Target, a DUF4309 domain-containing protein from Priestia, possibly one domain of a longer chain: MKKAKMIAATALIGASFTGGIGATVHAESPNMTKTTNIKDEQKQRALNTLLGLYSKAQEGKVYGGFSDQFVVGETTRTEVYNSIGKPYSVEGNFEHYSGSMGQASYDFSYDKKGVLKEVRYFGTNVERQTNLGGITPDMMIKHLGKEDRTHIITGTNETNHIYDLEDYTLEFVESADHTISHVNLVAQ
Starting binder, a 67-residue minibinder: MKLYSELTDEELIEIGKKYFGDDAFAAVMAFYVIPRFYRYYEGKEPTVEELEKKAKKYAKQYREFRQ

The site on the target joins two kinds of surface. One is helical and largely nonpolar, with Met6, Ala9, Ile13 and Phe17. The other is made of strands and their loops, and mixes aromatic residues (Tyr88, Phe122) with His96 and charged ones (Glu91, Asp107, Arg120). The starting binder lays its second and third helices against the strands. Its Arg36 pairs with target Asp107, its Lys54 and Lys57 pair with target Glu91, and its Phe65 covers target Lys86 to Val90. Structures and outcomes alike are computed by a prediction model; no experiment has checked them. Each variant is compared with the reference, the best design so far.

The variant with phenylalanine 37 to methionine, phenylalanine 65 to leucine and arginine 66 to histidine is predicted to bind the target worse. In the reference, Phe37 on helix 2 lies against target Glu91, Phe65 near the end of helix 3 covers target Lys86 to Val90, and Arg66 grazes target Lys86 and Pro87. The variant's pose is too uncertain to read new contacts. Leucine lacks the aromatic ring of Phe65, a possible cost, but the three mutations are not separated. The reference stands.

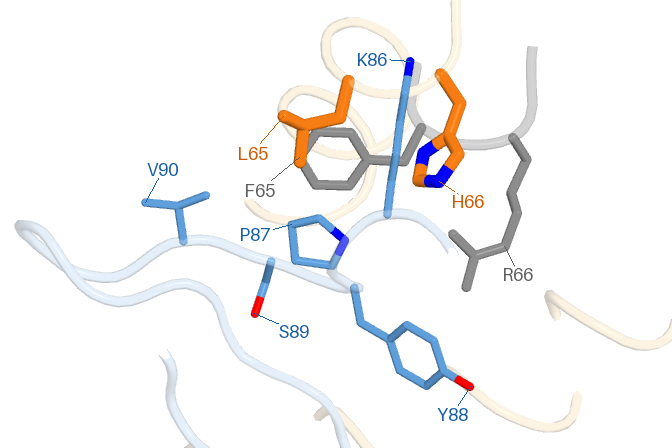
Old side chains are gray, new ones orange and target residues blue: Phe65 to Leu and Arg66 to His near target Lys86, Pro87, Tyr88, Ser89 and Val90. Each close-up shows one of several predicted models, with close polar atoms joined by dashes; the text follows the consensus of the predictions, so the two can differ.

If tyrosine 62 to phenylalanine and arginine 66 to histidine are tested together, the variant should come out behind the reference. Tyr62, on helix 3, rests on target Tyr88, and Arg66 has only light contact with Lys86 and Pro87. Phenylalanine keeps the ring and loses the hydroxyl, a small change. With no dependable pose, the contacts do not explain the result, and the reference is kept.

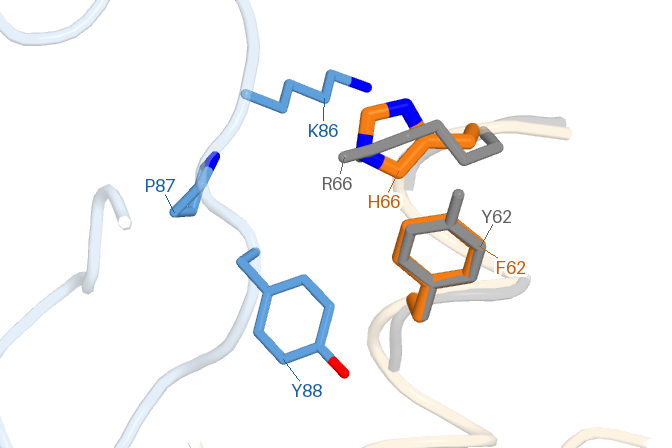
Tyr62 to Phe and Arg66 to His, laid onto the reference pose, with target Lys86, Pro87 and Tyr88.

Benchmarked against the reference, the variant with alanine 26 to aspartate and glutamate 42 to arginine is predicted to rank lower for binding. Ala26 sits on helix 2 where its backbone hydrogen-bonds to target Tyr88; Glu42, at the far end of that helix, lightly meets target Gly155 and Thr156. Aspartate may bring an unwelcome charge close to the Tyr88 ring, though the modelled pose is unreliable and Glu42 changes too. The reference is unchanged.

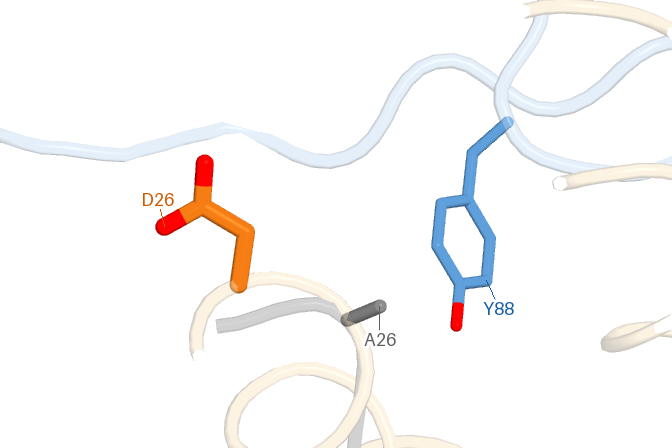
Ala26 to Asp, laid onto the reference pose, beside target Tyr88.

The predicted effect of valine 33 to isoleucine with arginine 66 to histidine, judged against the reference, is a large improvement. Val33, on helix 2, touches target Tyr88 and His96; isoleucine keeps both and adds Ser98. His66 replaces a glancing contact with hydrogen bonds to the backbone of target Lys86 and Pro87. The larger nonpolar side chain and the new polar contacts plausibly both help, but their shares are unknown. This variant becomes the reference.

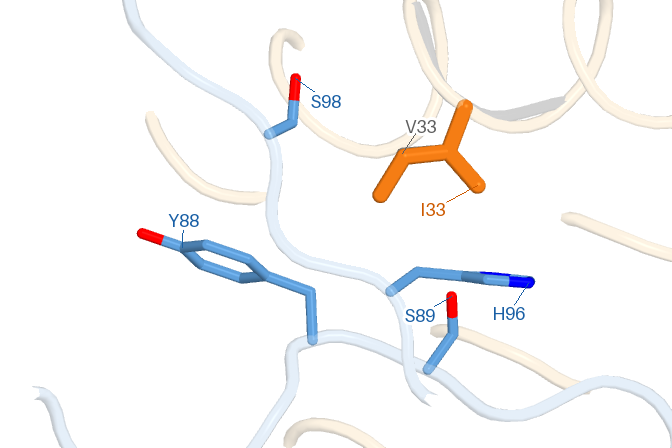
Val33 to Ile, with the old binder laid onto the new pose, near target Tyr88, Ser89, His96 and Ser98.

With isoleucine 33 to methionine, phenylalanine 37 to leucine and arginine 39 to histidine, the binder's predicted hold on the target loosens greatly. The pose shifts. Met33 leaves target Tyr88 and Ser98 for Ser105 and Phe122, Leu37 leaves Glu91 for His96 and Phe122, and His39 trades Ile21 for a hydrogen bond to Glu158. Elsewhere, Arg36 loses its salt bridge with target Asp107, and that lost charge pairing is a likely part of the cost. The reference stays.

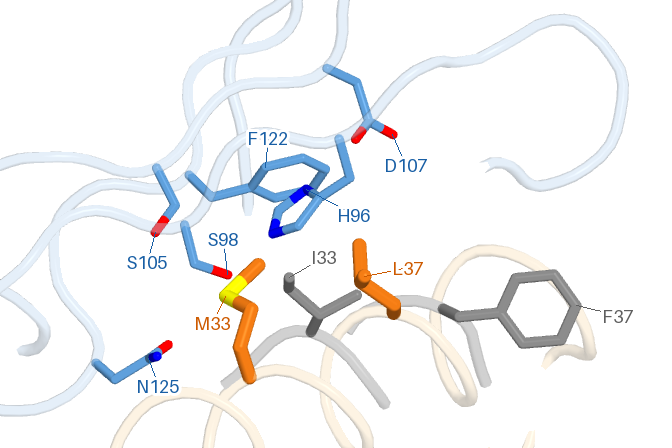
Ile33 to Met and Phe37 to Leu, with the old binder laid onto the new pose, near target His96, Ser98, Ser105, Asp107, Phe122 and Asn125.

In the event of aspartate 22 to threonine, tyrosine 32 to phenylalanine and phenylalanine 37 to glutamine, affinity for the target will probably decrease sharply. Asp22, in a loop, has no steady contact in the reference. Tyr32 lies against target Asn125 and Phe37 against Glu91, both from helix 2. Glutamine gives up the aromatic surface of Phe37, which may matter, but the new interface cannot be read with confidence. The variant is set aside.

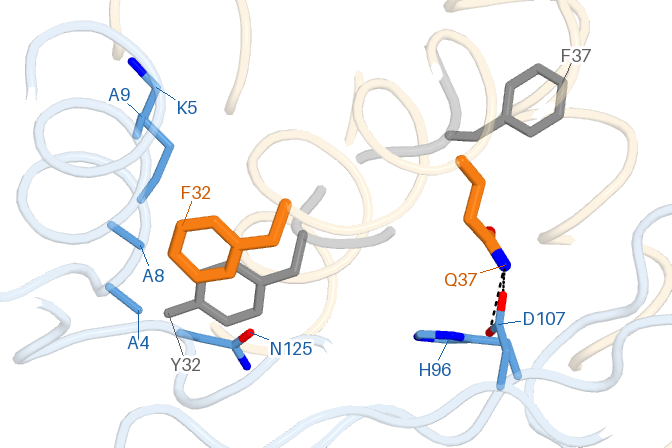
Tyr32 to Phe and Phe37 to Gln, with target Ala4, Lys5, Ala8, Ala9, His96, Asp107 and Asn125.

The variant with tyrosine 40 to glutamine and tyrosine 62 to phenylalanine is predicted to bind the target much worse. Tyr40, on helix 2, covers target Phe122 and Ser181, while Tyr62 meets target Tyr88. Glutamine has no ring to set against Phe122, a possible reason for the drop. No reliable pose shows what replaces these contacts, so the reference holds.

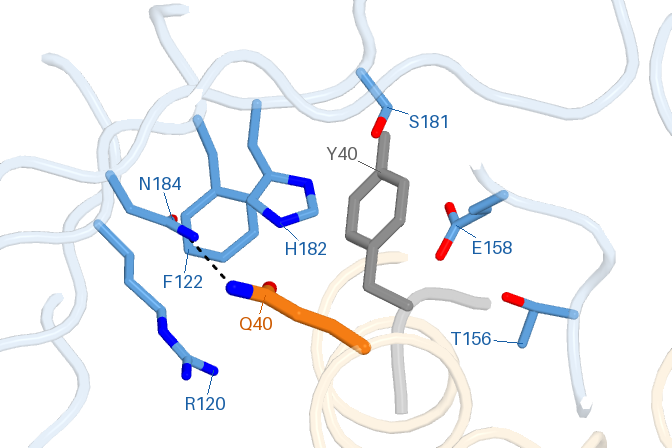
Tyr40 to Gln near target Arg120, Phe122, Thr156, Glu158, Ser181, His182 and Asn184.

If phenylalanine 37 to methionine and tyrosine 62 to phenylalanine are tested, the variant should come out far behind the reference. Phe37 lies against target Glu91 and Tyr62 against target Tyr88. Both replacements remain nonpolar enough to fill similar space, and the pose is uncertain, so the contacts give no clear reason. The reference is retained.

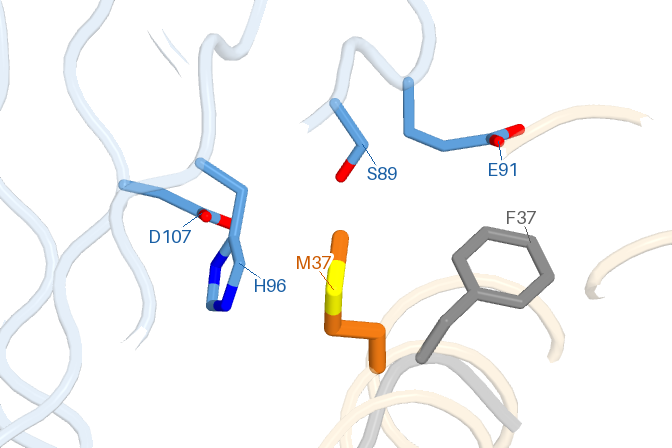
Phe37 to Met near target Ser89, Glu91, His96 and Asp107.

Benchmarked against the reference, the variant with glutamate 42 to aspartate and lysine 44 to arginine is predicted to rank far lower for binding. Both residues sit at the edge, Glu42 grazing target Gly155 and Thr156, and Lys44, in a loop, grazing Ile21. Each mutation preserves charge, so the size of the loss is unexplained. Nothing carries forward.

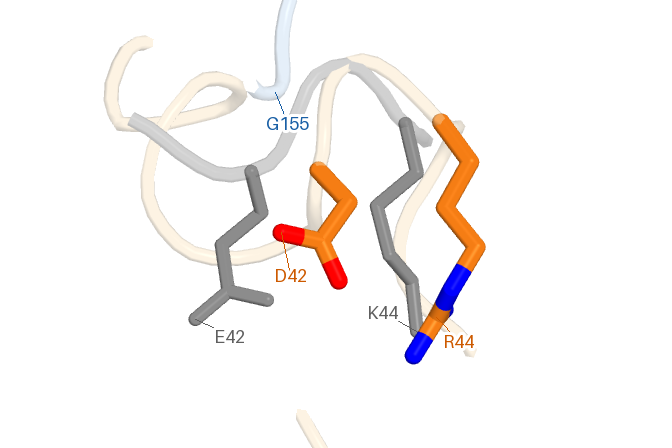
Glu42 to Asp and Lys44 to Arg, laid onto the reference pose, near target Gly155.

The predicted effect of lysine 17 to leucine with tyrosine 32 to tryptophan, judged against the reference, is a reduction. Leu17, on helix 1, gains contact with target Lys2, Lys3 and Met6, where Lys17 had none. Trp32 gives up Tyr32's contact with target Asn125 for faint touches on Ile13, Ser16 and Ser98 to Ser100. The bulkier ring may fit poorly here, so added contact does not pay overall. The reference remains.

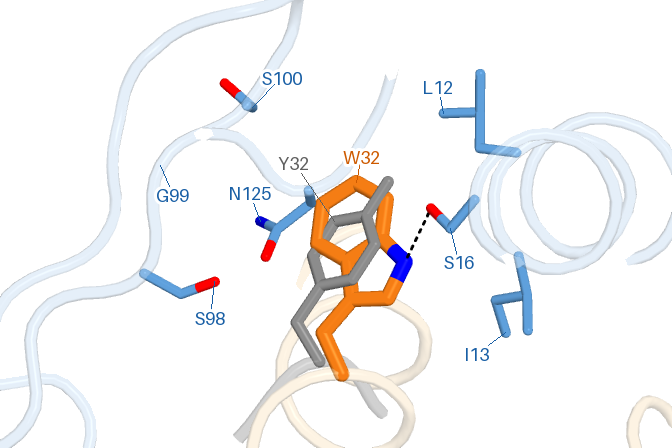
Tyr32 to Trp near target Leu12, Ile13, Ser16, Ser98, Gly99, Ser100 and Asn125.

With tyrosine 32 to methionine, arginine 36 to phenylalanine and arginine 39 to phenylalanine, the binder's predicted hold on the target loosens greatly. In the reference, Arg36 pairs with target Asp107, hydrogen-bonds to Ser105 and lies along Phe122; Arg39 covers target Ile21. Phenylalanine cannot pair with Asp107, a likely penalty, though three positions change and the pose is unclear. The reference is unaltered.

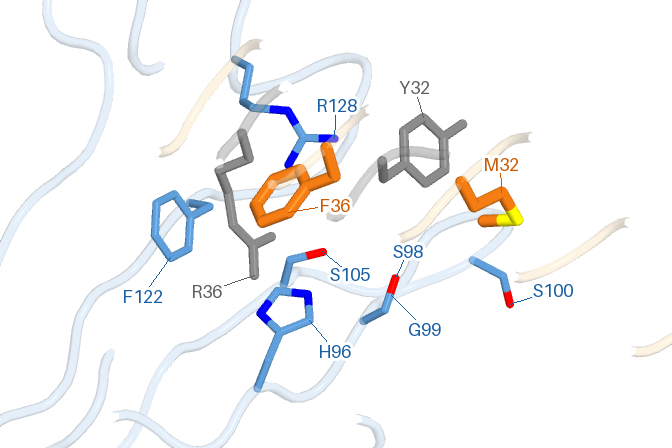
Tyr32 to Met and Arg36 to Phe near target His96, Ser98, Gly99, Ser100, Ser105, Phe122 and Arg128.

In the event of glutamate 42 to lysine, glutamine 61 to arginine and phenylalanine 65 to glutamine, affinity for the target will probably decrease sharply. On helix 3, Gln61 hydrogen-bonds to the backbone of target Val90 and Phe65 covers Lys86, Pro87 and Val90. Glutamine 65 swaps an aromatic surface for a polar one, a plausible cost, but no trustworthy pose divides the blame. The reference stays.

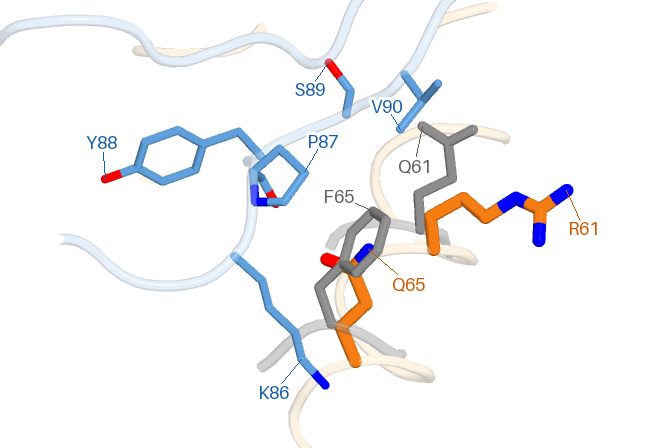
Gln61 to Arg and Phe65 to Gln, laid onto the reference pose, near target Lys86, Pro87, Tyr88, Ser89 and Val90.

The variant with aspartate 9 to valine, alanine 24 to phenylalanine and arginine 39 to threonine is predicted to bind the target much worse. Asp9 and Ala24 have no steady target contact; Arg39, on helix 2, lies over target Ile21. Threonine is shorter than arginine and may leave Ile21 less covered. The pose is unsettled and the mutations are not isolated, so the reference is kept.

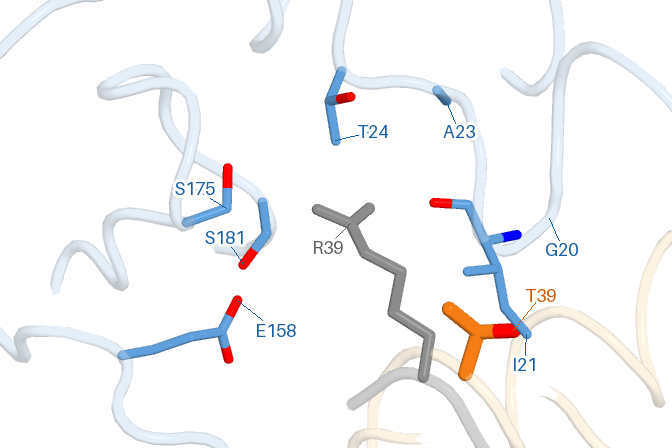
Arg39 to Thr, laid onto the reference pose, near target Gly20, Ile21, Ala23, Thr24, Glu158, Ser175 and Ser181.

If proline 35 to glutamine and tyrosine 40 to asparagine are tested, the variant should come out ahead of the reference. Both lie on helix 2. Gln35 moves from a light touch on target Ile21 to one on Ser16, and Asn40 keeps Phe122 but drops Ser181. Met29 gains Ser100, while Arg36 loses its hydrogen bond to Ser105 and Arg39 comes near the like-charged Arg128. These mixed changes do not explain the gain. The variant becomes the reference.

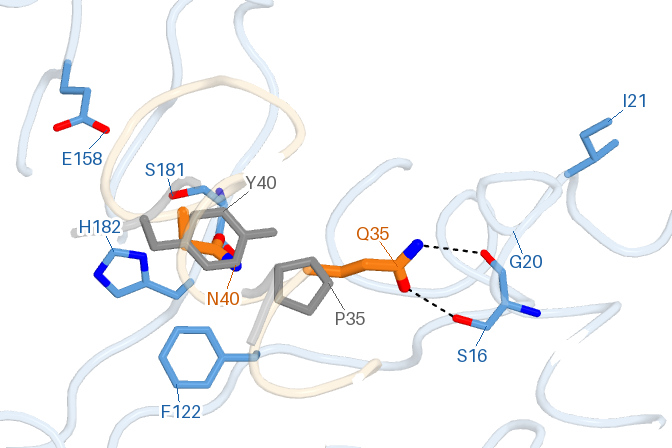
Pro35 to Gln and Tyr40 to Asn near target Ser16, Gly20, Ile21, Phe122, Glu158, Ser181 and His182.

Benchmarked against the reference, the variant with phenylalanine 37 to tryptophan and lysine 54 to tyrosine is predicted to rank far lower for binding. Phe37 and Lys54 both meet target Glu91, Lys54 through a salt bridge. Tyrosine carries no positive charge to answer Glu91, a likely contributor, although Trp37 is also new and the pose is doubtful. The reference stands.

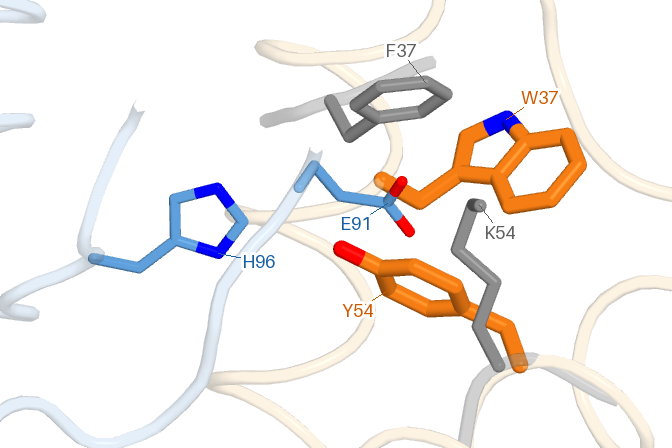
Phe37 to Trp and Lys54 to Tyr, laid onto the reference pose, near target Glu91 and His96.

The predicted effect of leucine 7 to phenylalanine with arginine 36 to glutamate, judged against the reference, is a large reduction. Leu7, in a loop, has no steady target contact. Arg36 pairs with target Asp107 and hydrogen-bonds to the backbone of Tyr97. Glutamate would set negative charge against negative charge, a probable cause, though the pose is not dependable. The variant is dropped.

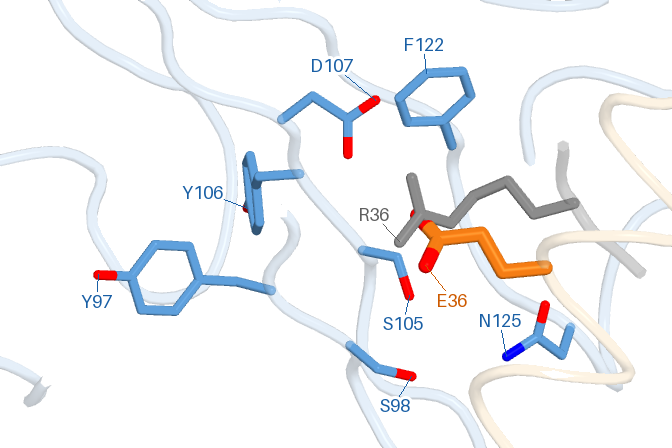
Arg36 to Glu, laid onto the reference pose, near target Tyr97, Ser98, Ser105, Tyr106, Asp107, Phe122 and Asn125.

With phenylalanine 25 to lysine, phenylalanine 37 to methionine and tyrosine 62 to phenylalanine, the binder's predicted hold on the target tightens. Met37 keeps target Glu91 and adds His96, and Phe62 still covers Tyr88. Lys25 touches only Tyr88, while Tyr4 and Val28 each lose a contact. The added nonpolar reach of Met37 may help. Yet the same changes at 37 and 62 were predicted to do badly before Gln35, Asn40 and Lys25 were present, so context seems to matter. This variant becomes the reference.

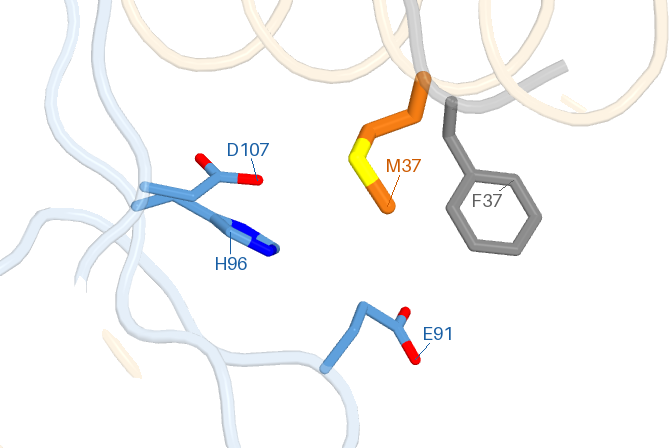
Phe37 to Met near target Glu91, His96 and Asp107.

In the event of valine 28 to glycine and glutamate 45 to threonine, affinity for the target will probably decrease sharply. Val28, on helix 2, rests on target Ala9, and Glu45, in a loop, on Phe17. Glycine has no side chain to cover Ala9, a plausible loss, but the pose is uncertain and Glu45 changes too. The reference is unchanged.

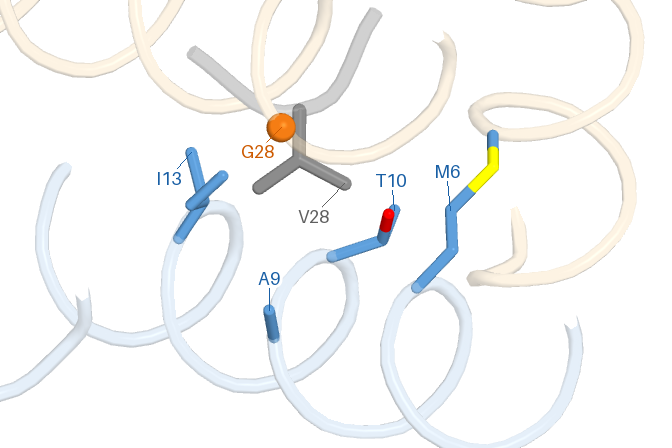
Val28 to Gly, laid onto the reference pose, near target Met6, Ala9, Thr10 and Ile13.

The best design overall is therefore the variant with Lys25, Met37 and Phe62, which also carries Ile33, Gln35, Asn40 and His66. It is predicted to bind far better than the starting binder.
Best design: MKLYSELTDEELIEIGKKYFGDDAKAAVMAFYIIQRMYRNYEGKEPTVEELEKKAKKYAKQFREFHQ

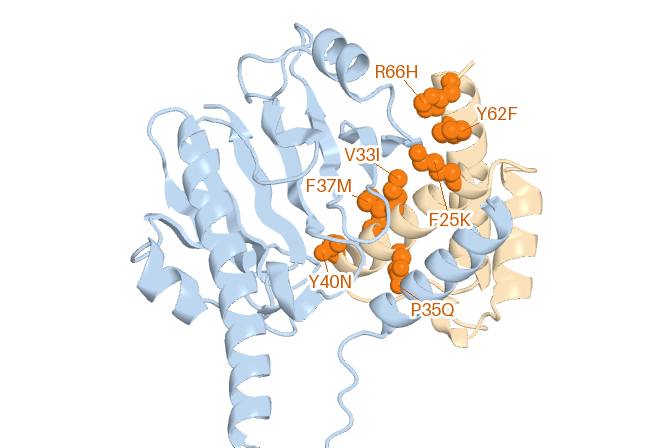
The whole complex, target pale blue and binder pale orange, with side chains that differ from the start shown as orange spheres.

Every variant changes at least two positions, so the lessons are what the predictions favor, not proofs for single residues. This target wants positive charge opposite its acidic strand residues: Arg36 for Asp107, and Lys54 and Lys57 for Glu91. Both replacements of Arg36, and the one of Lys54, came with large predicted losses. Around target Tyr88, His96 and Ser98, a nonpolar side chain suits position 33, with isoleucine favored over valine and methionine doing poorly, each alongside other changes. Phenylalanine at 65 looks worth keeping over target Lys86 to Val90, as does Gln61, which reaches the backbone of Val90. His66 makes useful-looking hydrogen bonds nearby, but its record is mixed.

Some positions depend on their surroundings. Methionine 37 and phenylalanine 62 appear in both favored and disfavored variants; at 40, asparagine came with a gain and glutamine with a loss. On the helical face, small or medium nonpolar residues such as Val28 suit target Ala9. The predictions advise against reversing or removing the charge at 36, replacing Lys54 with an uncharged residue, or trimming Phe65. They also counsel caution at Tyr32, Arg39 and Glu42, where every replacement tried accompanied a loss, even when the contacts offer no clear reason.